Substitutions in an antibody Fv against an actinomycete SH3 domain-containing protein

The target, an SH3 domain-containing protein from Actinomycetes (possibly one domain of it): MQQRDARDSLQIRTGERLKLADGSTVVVKDNPMDGVWLFCEYLNSPDSSLIGTEQPVYGTDVVDFVSEDTK

The starting Fv: VH: EVQLVESGGGLVQPGGSLRLSCAASGFTFSDHTMSWVRQAPGKGPEWVANINSDGSAQHYVDSVKGRFTISRDNAKNSLYLQMNSLRAEDTAVYYCARLPTLSSDKAYWGQGTLVTVSS VL: DIQMTQSPSSLSASVGDRVTVTCRASEFIIINLNWYQQKPGKAPKVLIYAATKLASGVPSRFSGSGSGTDFTLTISSLQPEDFATYYCQQHKSSPRTFGQGTKLEIK

Modelled complex:
Amino acid sequence: MQQRDARDSLQIRTGERLKLADGSTVVVKDNPMDGVWLFCEYLNSPDSSLIGTEQPVYGTDVVDFVSEDTK
Amino acid sequence: EVQLVESGGGLVQPGGSLRLSCAASGFTFSDHTMSWVRQAPGKGPEWVANINSDGSAQHYVDSVKGRFTISRDNAKNSLYLQMNSLRAEDTAVYYCARLPTLSSDKAYWGQGTLVTVSS
Amino acid sequence: DIQMTQSPSSLSASVGDRVTVTCRASEFIIINLNWYQQKPGKAPKVLIYAATKLASGVPSRFSGSGSGTDFTLTISSLQPEDFATYYCQQHKSSPRTFGQGTKLEIK
């Protein structure tokens, strides 16, 4: 019912899946609610060395929410 | 209470093989990346390998690539390290570990299992 | 591989002193850095995670600072139980490398 803007990091919750500008898909592990950072685990990426790692992600790199559909 | 219990260490000749096991309890094993970390006598820790929660991604230190294989069985709450083509420089105490992430300070180490590679 | 260079390799200090240990990464690691304390015969214990966050149960005299490539662990008032070796570890890229360690001896 409510539309949420993925480009606003304050609307993003733990457990949500996101598409990033570099083409990666991540899941949010923590949102410190500072408007800047998300701590995300990489589920898929053009850089395979990131897959399975938890990294800081700038909120401005987020493109959209993605569904929880399994691969 | 969290426990990580390693087993399978021992004395082996150069070129030999060992399989290390780690039994985990006290946390949801299947939710977490797990690591093997080794420490040679008188040296600092060296991270060896890790495997993500569903086992789909593994990473290794270069000195063990092609010789060691990390695996997990989430149904048995178990982590494994298959070590082939062992060398003297692989001699160390091997720890099963859950290391901290950016979002969590939870970290657990087993007591370690000694691997000695000696002719 | 990202190399982690600690300095000093060892130091001696008195109870009550302010002690600083540094760690430099060969590449930019943002805040993906842990500090560990290790005492003889024991597995390492995490002190600091995410470069600056104090782990649960760790005394407030320990603090971490820095981001990018240059990181510092500070003990504001050294206690006798702080005799140990201290390690940094990066987890930005695999392999998740440790520094060589800093051995702290109490005078």
């Amino acid at each position: 019912m409510q539309q949420r803007d993925a480009r606003d990091s304050l609307q993003i919750r733990t457990g949500e899946r996101l598409k990033l500008a570099d083409g990666s898909t991540v899941v949010v592990k923590d949102n410190p609610m500072d408007g800047v950072w998300l701590f995300c685990e990489y589920l898929n990426s053009p850089d395979s060395s990131l897959i399975g790692t938890e990294q800081p992600v700038y909120g401005t790199d987020v493109v959209d929410f993605v569904s929880e559909d399994t691969k | 209470e969290v426990q990580l219990v390693e087993s399978g260490g021992g004395l082996v000749q150069p070129g030999g093989s060992l399989r290390l096991s780690c039994a985990a309890s006290g946390f949801t094993f299947s939710d977490h990346t797990m690591s093997w970390v080794r420490q040679a006598p008188g040296k600092g820790p060296e991270w060896v390998a890790n495997i993500n929660s569903d086992g789909s991604a593994q990473h290794y230190v270069d000195s063990v690539k092609g010789r060691f294989t990390i695996s997990r069985d989430n149904a048995k709450n178990s982590l494994y390290l298959q070590m082939n083509s062992l060398r003297a420089e692989d001699t160390a105490v091997y720890y099963c570990a859950r290391l901290p992430t950016l979002s969590s300070d939870k970290a657990y180490w087993g007591q370690g299992t000694l691997v000695t590679v000696s002719s | 591989d990202i190399q982690m260079t600690q300095s000093p390799s060892s130091l001696s200090a008195s109870v009550g002193d302010r002690v600083t240990v540094t760690c430099r990464a060969s590449e930019f690691i943002i805040i993906n850095l842990n500090w560990y304390q290790q005492k003889p015969g024991k597995a390492p214990k995490v002190l600091i995670y995410a470069a600056t966050k104090l782990a649960s149960g760790v005394p407030s005299r320990f603090s971490g600072s820095g981001s990018g490539t240059d990181f510092t662990l500070t003990i504001s008032s050294l206690q006798p139980e702080d005799f140990a070796t201290y390690y940094c570890q990066q987890h930005k890229s695999s392999p998740r490398t440790f520094g060589q360690g800093t051995k702290l001896e109490i005078k």

The site combines a short helix (Ser48 to Leu50), loop residue Ile51 and a strand surface that includes Phe39, Glu41 and Gly52 to Pro56. At the start, VH Leu102 lies against Phe39 and Glu54 to Pro56, while VH Ser103, VL Asn32 and VL Lys92 hydrogen-bond to Glu54 or Gln55. Antibody residues carry VH or VL and are numbered sequentially along each chain; all others are the target's. Every structure and change in binding here is computed, and none is measured.

Trial 1 introduces VH p.Ser53Arg, VH p.Thr101Arg and VL p.Ser93Thr, and is superior by the score. Where serine had no steady contact, VH Arg53 forms a salt bridge with Glu41 and rests on Leu43. VH Arg101 turns a marginal contact with Glu54 into another salt bridge, while VL Thr93 only grazes Ser49. Pairing with the glutamates plausibly outweighs having both arginines near the positive Lys29. All three substitutions carry forward.

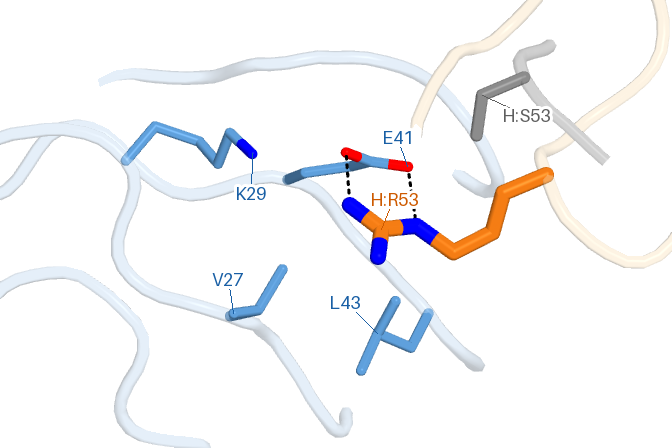
VH p.Ser53Arg beside Lys29, Glu41 and Leu43, with the old side chain gray, the new one orange and target residues blue. Here and below, any dashes link polar atoms that lie close in one sampled model; a bond that most other predictions lack is treated as absent in the text.

Trial 2, with VH p.Asp31Gly, VH p.His59Asn and VH p.Leu102Ile, is expected to hurt. VH Ile102 keeps the leucine's partners, and VH Gly31 gives up only a faint contact with Glu41. The shorter VH Asn59 loses the histidine's hydrogen bond to the Ser48 backbone, a possible cause.

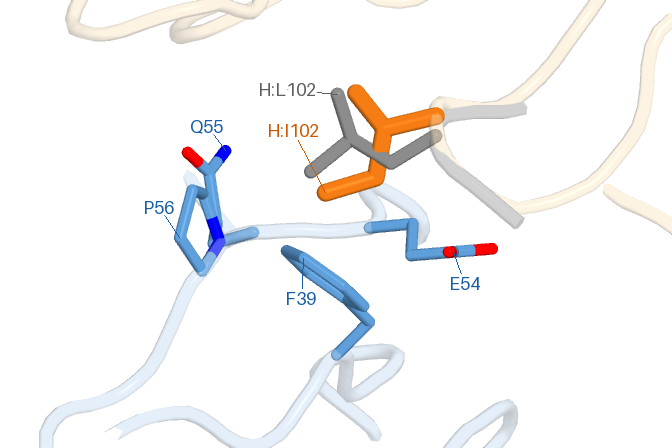
VH p.Leu102Ile with Phe39, Glu54, Gln55 and Pro56.

Trial 3 pairs VH p.Leu102Tyr with VL p.Ser94Ile and is predicted to be severely damaging. The complex cannot be modelled reliably. Tyrosine may be too large for the leucine's place against Phe39, though branching at VL 94, near Ser49, could also interfere.

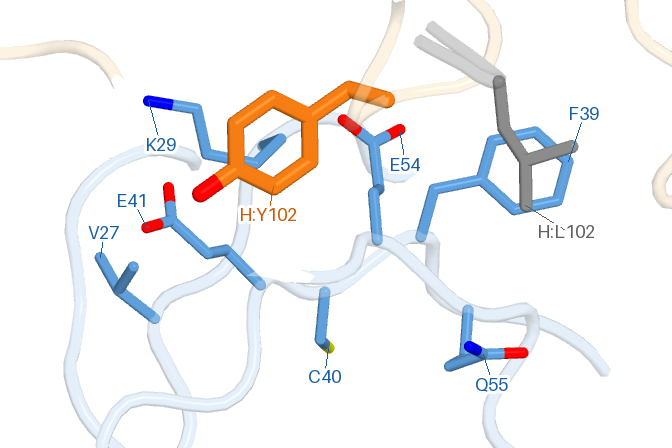
VH p.Leu102Tyr laid onto the earlier design's pose, near Phe39, Glu41, Glu54 and Gln55.

In trial 4, VH p.Arg53Lys, VL p.Thr93Ser and VL p.Ser94Tyr give a far inferior score. No dependable pose emerges to explain it. Lysine keeps the charge that pairs with Glu41 but lacks arginine's broad hydrogen-bonding head, and VL Ser94 is again replaced by something bulkier.

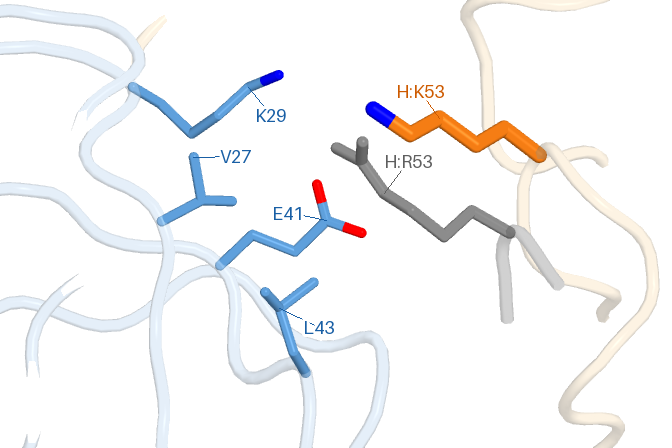
VH p.Arg53Lys with Val27, Lys29, Glu41 and Leu43.

Trial 5 combines VH p.Leu102Ile with VL p.Pro95Val and is predicted to be advantageous. VH Ile102 covers the same four residues as leucine, and neither side chain at VL 95 steadily touches the target. VH Ser103 gains packing on Asp30 and Phe39, while VL Ile31 leaves Phe39, suggesting that the loops settle differently. Both substitutions are kept, and isoleucine alone now seems an unlikely cause of the decline in trial 2.

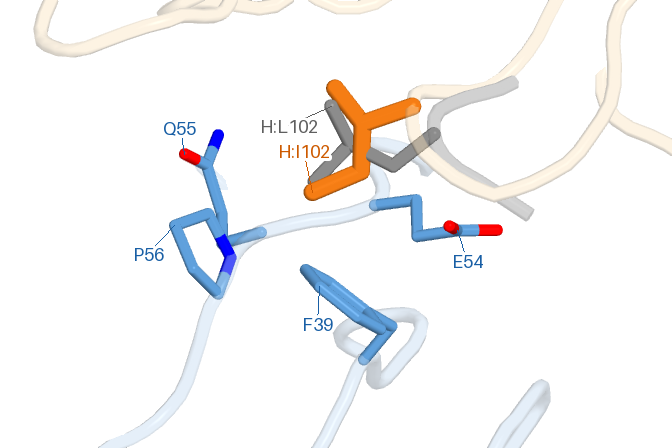
VH p.Leu102Ile against Phe39 and Glu54 to Pro56.

Trial 6, VL p.His91Asp with VL p.Arg96Tyr, is expected to help. VL 91 only skims the target and VL 96 has no steady contact, before or after, so the effect is probably indirect. VH Arg101 trades its Glu54 salt bridge and its closeness to Lys29 for a hydrogen bond to the Gly52 backbone and packing on Thr53. The VH Ile102 backbone gains a bond to Glu54. This becomes the best design so far.

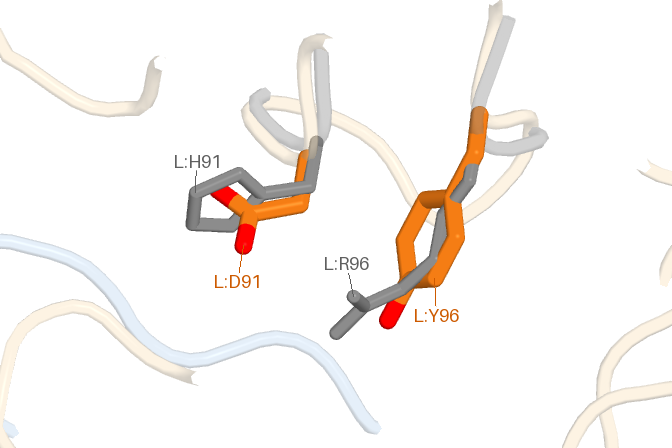
VL p.His91Asp and VL p.Arg96Tyr, with no target residue close enough to draw.

For trial 7, VH p.Thr33Lys, VH p.Ser104Arg and VL p.Lys92Glu, the prediction is heavy damage. The model finds no trustworthy arrangement. VH Thr33 had bonded to the Gly52 backbone and VL Lys92 to Gln55, so lengthening one or reversing the other's charge could be costly. VH Ser104 had only brushed Glu54.

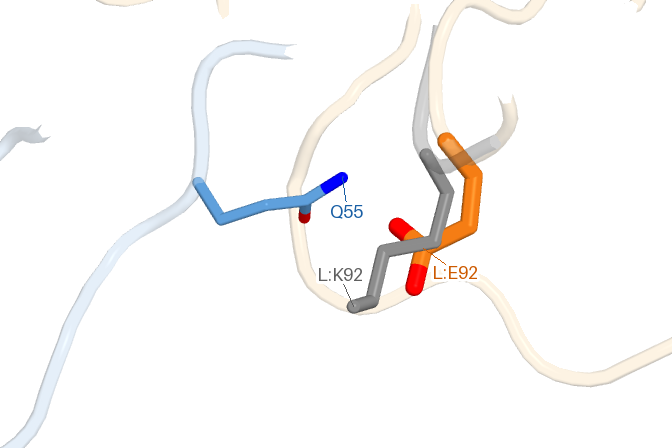
VL p.Lys92Glu beside Gln55.

Trial 8 makes VH p.Asp31Glu and VL p.Thr93Leu, and is inferior by the score. Both positions stay peripheral, VH 31 near Glu41 and VL 93 near Ser49 and Thr53, and VL Ser94 even gains packing on Ser49. The contacts do not explain the decline.

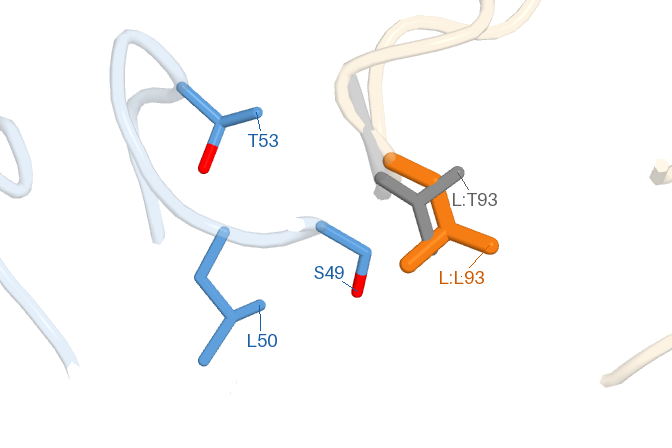
VL p.Thr93Leu with Ser49, Leu50 and Thr53.

Trial 9 brings VL p.Ile30Phe, VL p.Asn32Ile and VL p.Asp91Asn, which together are expected to hurt greatly. VL Phe30 still meets Pro56, but the nonpolar VL Ile32 cannot replace asparagine's hydrogen bond to the Glu54 backbone. VL Asn91 drifts off the target, VH Ile102 leaves Pro56, and VL Lys92 loses its side-chain bond to Gln55.

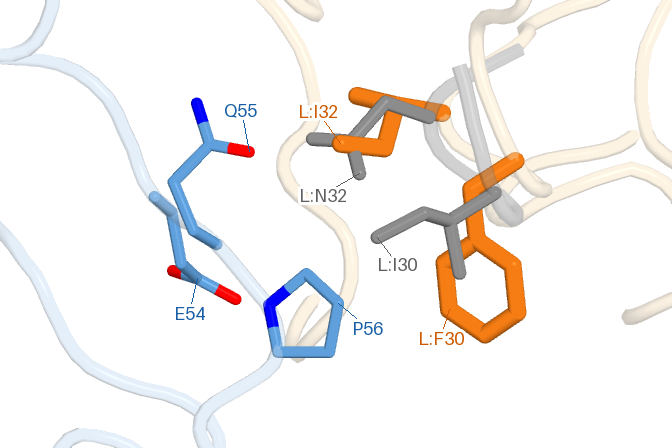
VL p.Asn32Ile and VL p.Ile30Phe with Glu54, Gln55 and Pro56.

In trial 10, VH p.Arg101Leu and VH p.Ser104Asn are predicted to be tolerated, with little change. VH Leu101 still lies on Glu54 but gives up Gly52 and Thr53, and VH 104 remains marginal. Arginine's extra contacts therefore look dispensable in this setting. The best design so far stands.

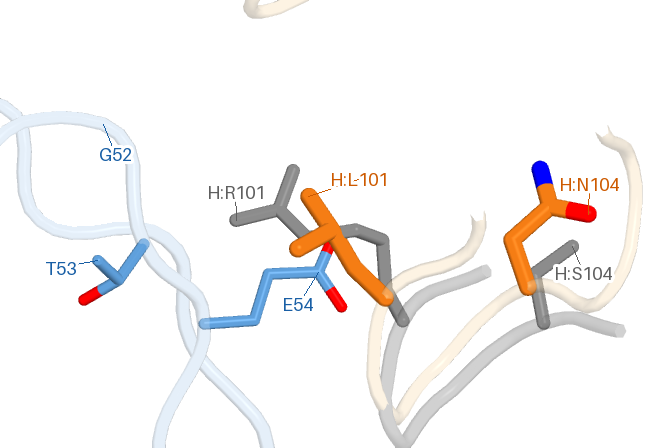
VH p.Arg101Leu and VH p.Ser104Asn with Gly52, Thr53 and Glu54.

Trial 11, VH p.Arg101Tyr plus VL p.Asn32Lys, scores as far inferior. VH Tyr101 exchanges Gly52 and Thr53 for packing on Lys29 and a hydrogen bond to Glu41. VL Lys32 keeps the bond to the Glu54 backbone, yet VL Ile30 loses Pro56 and VL Lys92 loses a bond to Gln55. The longer side chain may displace its neighbours.

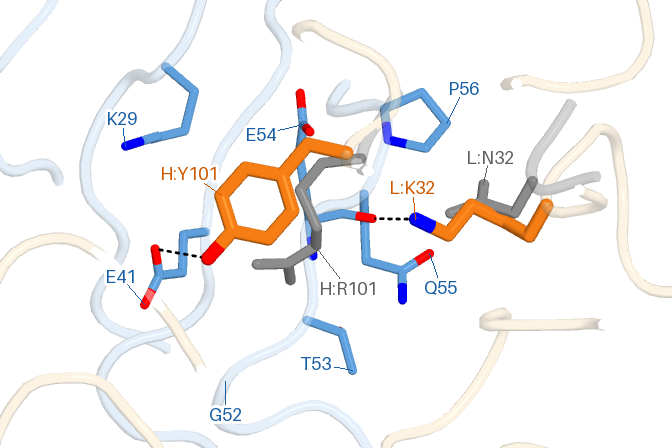
VH p.Arg101Tyr and VL p.Asn32Lys with Lys29, Glu41 and Gly52 to Pro56.

Trial 12 changes the same positions with VH p.Arg101Asn and VL p.Asn32His, and is predicted to be very damaging. VH Asn101 bonds to Glu54 and VL His32 adds a bond to Gln55, but the same two neighbouring VL contacts vanish, along with the VH Ile102 backbone bond. Since VH 101 accepts leucine, suspicion falls more on VL 32, although no trial changes it alone.

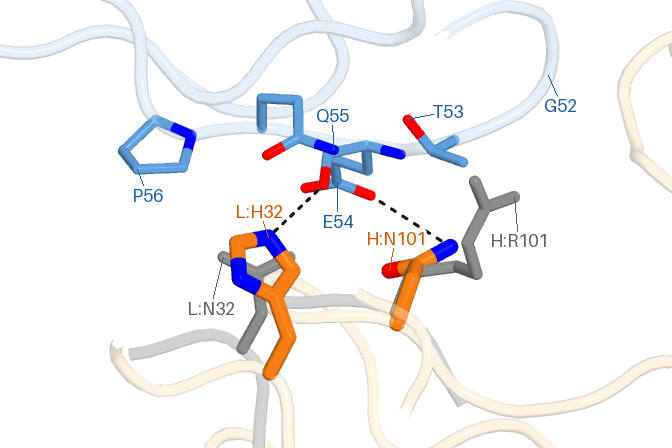
VL p.Asn32His and VH p.Arg101Asn along Gly52 to Pro56.

With VH p.Arg53Ile and VL p.Asp91His, trial 13 is expected to hurt. VH Ile53 hardly reaches Glu41 or Leu43, and VH Arg101 takes over the salt bridge. With histidine back at VL 91, the VH Ile102 bond gained in trial 6 disappears, as does a VL Lys92 bond to Gln55. Either substitution could be responsible.

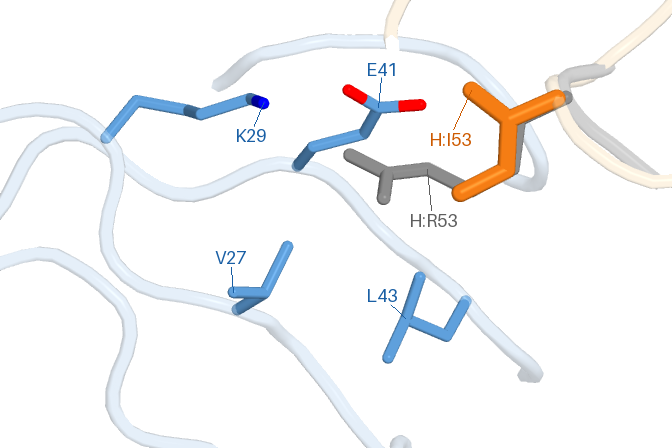
VH p.Arg53Ile with Val27, Lys29, Glu41 and Leu43.

Trial 14 tests VH p.Ser103Val and VL p.Ile31Phe, and is far inferior by the score. VH Val103 keeps its backbone bond to Glu54 but has no hydroxyl for the second bond. VL Phe31 spreads from Phe39 onto Trp37 and Pro56, while VL Lys92 loses a bond to Gln55. More hydrophobic contact apparently fails to repay the lost polar ones.

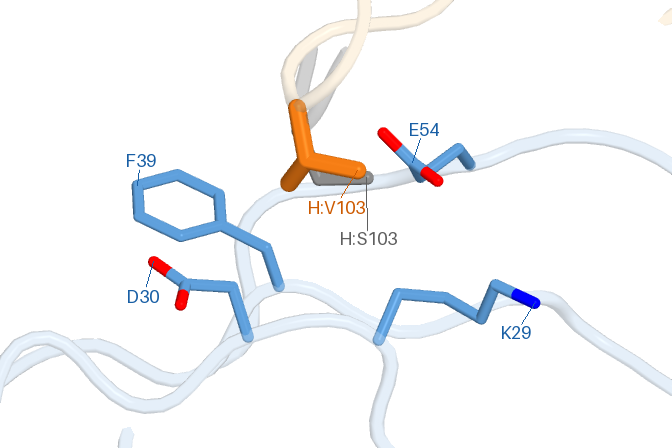
VH p.Ser103Val with Lys29, Asp30, Phe39 and Glu54.

In trial 15, VL p.Ile30Asp and VL p.Ile31Val are expected to hurt badly. No credible complex is predicted. The isoleucines had covered Pro56 and Phe39, nonpolar surfaces that a charged aspartate and a shorter valine would probably suit less well.

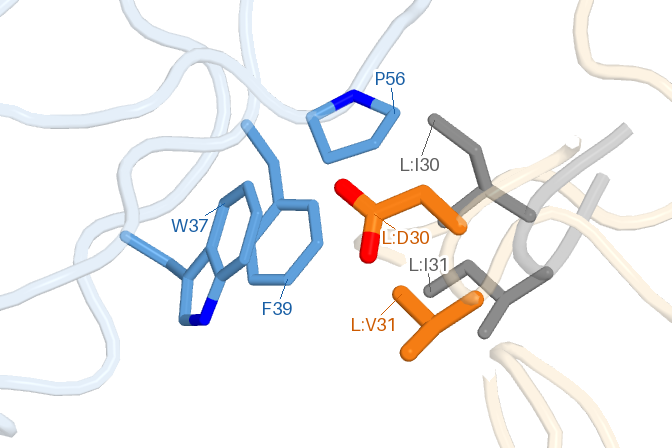
VL p.Ile30Asp and VL p.Ile31Val with Trp37, Phe39 and Pro56.

Trial 16 joins VH p.Arg53Tyr, VH p.Arg101Leu and VL p.Lys92Thr, and is predicted to be highly damaging. VH Tyr53 keeps Leu43 but cannot form the Glu41 salt bridge, and VL Thr92 holds Gln55 only through its backbone. VH Leu101 lies on Glu54 as in trial 10, so the other two are likelier causes.

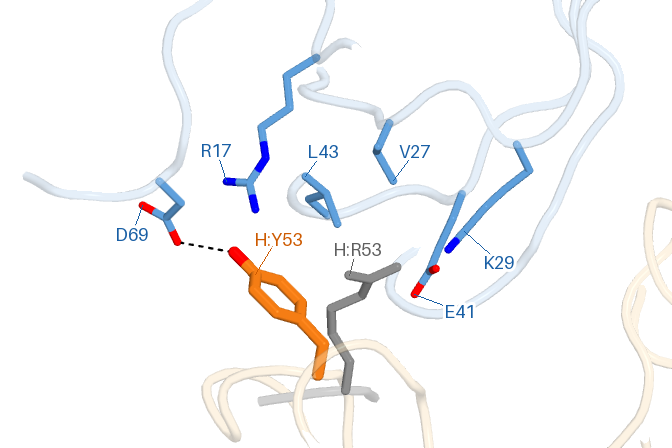
VH p.Arg53Tyr with Arg17, Lys29, Glu41 and Leu43.

Trial 17, VH p.Ala57Val with VH p.Ser104Arg, has an inferior score. Valine rests on Ile51 just as alanine does. VH Arg104 loses the serine's faint contact with Glu54 instead of pairing with it, and VH Arg101 slips off Thr53. These small shifts leave the cause unclear.

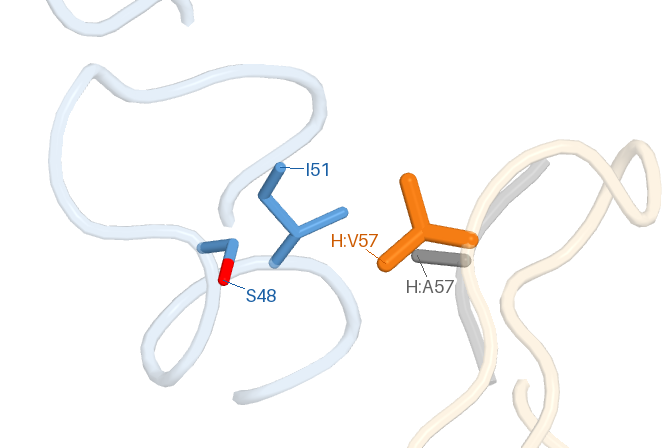
VH p.Ala57Val with Ser48 and Ile51.

Trial 18 applies VH p.Ser104Thr, VL p.Ile31Leu and VL p.Thr93Phe, and is expected to hurt considerably. VL Leu31 loses Phe39, VH Thr104 makes no steady contact, and VL Phe93 stays peripheral despite its size. VH Arg101 regains its Glu54 salt bridge while VH Ile102 loses its backbone bond, reversing part of the shift in trial 6.

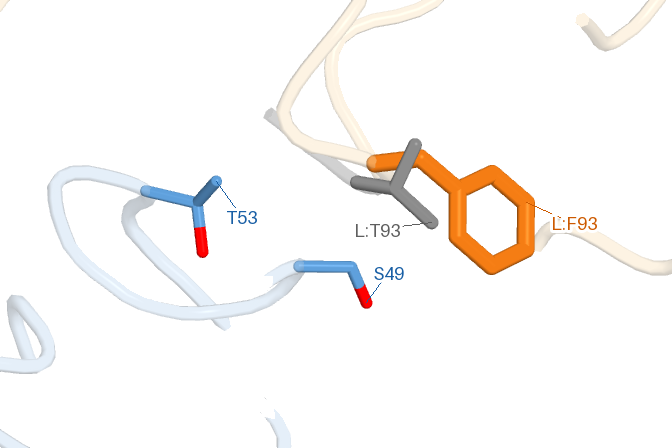
VL p.Thr93Phe with Ser49 and Thr53.

The best design overall comes from trial 6. It carries VH p.Ser53Arg, p.Thr101Arg and p.Leu102Ile, with VL p.His91Asp, p.Ser93Thr, p.Pro95Val and p.Arg96Tyr. It is far superior to the start by the score, although its predicted interface is only moderately confident.

Its sequence: VH: EVQLVESGGGLVQPGGSLRLSCAASGFTFSDHTMSWVRQAPGKGPEWVANINRDGSAQHYVDSVKGRFTISRDNAKNSLYLQMNSLRAEDTAVYYCARLPRISSDKAYWGQGTLVTVSS VL: DIQMTQSPSSLSASVGDRVTVTCRASEFIIINLNWYQQKPGKAPKVLIYAATKLASGVPSRFSGSGSGTDFTLTISSLQPEDFATYYCQQDKTSVYTFGQGTKLEIK

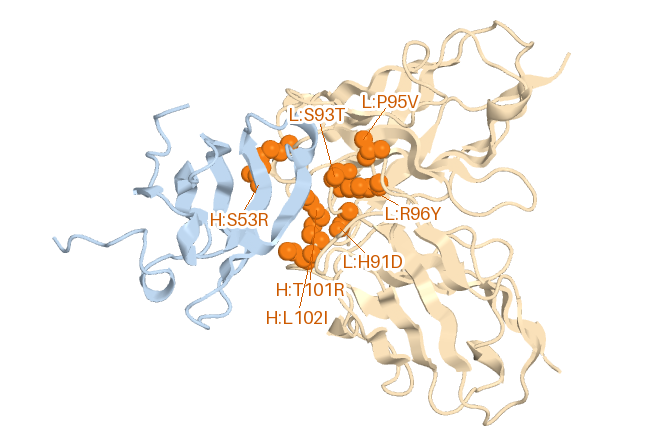
The final complex, target pale blue and Fv pale orange, with side chains that differ from the start as orange spheres.

The predictions favor a binder that surrounds Gly52 to Pro56 with well-fitted hydrogen bonds: threonine at VH 33 for Gly52, serine at VH 103 and asparagine at VL 32 for Glu54, and lysine at VL 92 for Gln55. Phe39 and Pro56 suit aliphatic side chains, with isoleucine at VL 30 and VL 31 and isoleucine or leucine at VH 102. Arginine at VH 53 serves both Glu41 and Leu43, while VH His59 and VL Ser94 bond to the helix backbone. VH 101 appears more permissive, and VL 91, 95 and 96 may help indirectly.

The predictions disfavor aromatic bulk at VH 102 or VL 30 and 31, larger residues at VL 94, replacement of VH Arg53 or VL Asn32, and new contacts that cost existing bonds to Glu54 and Gln55. Because every trial changes several residues, these single-position preferences remain inferences.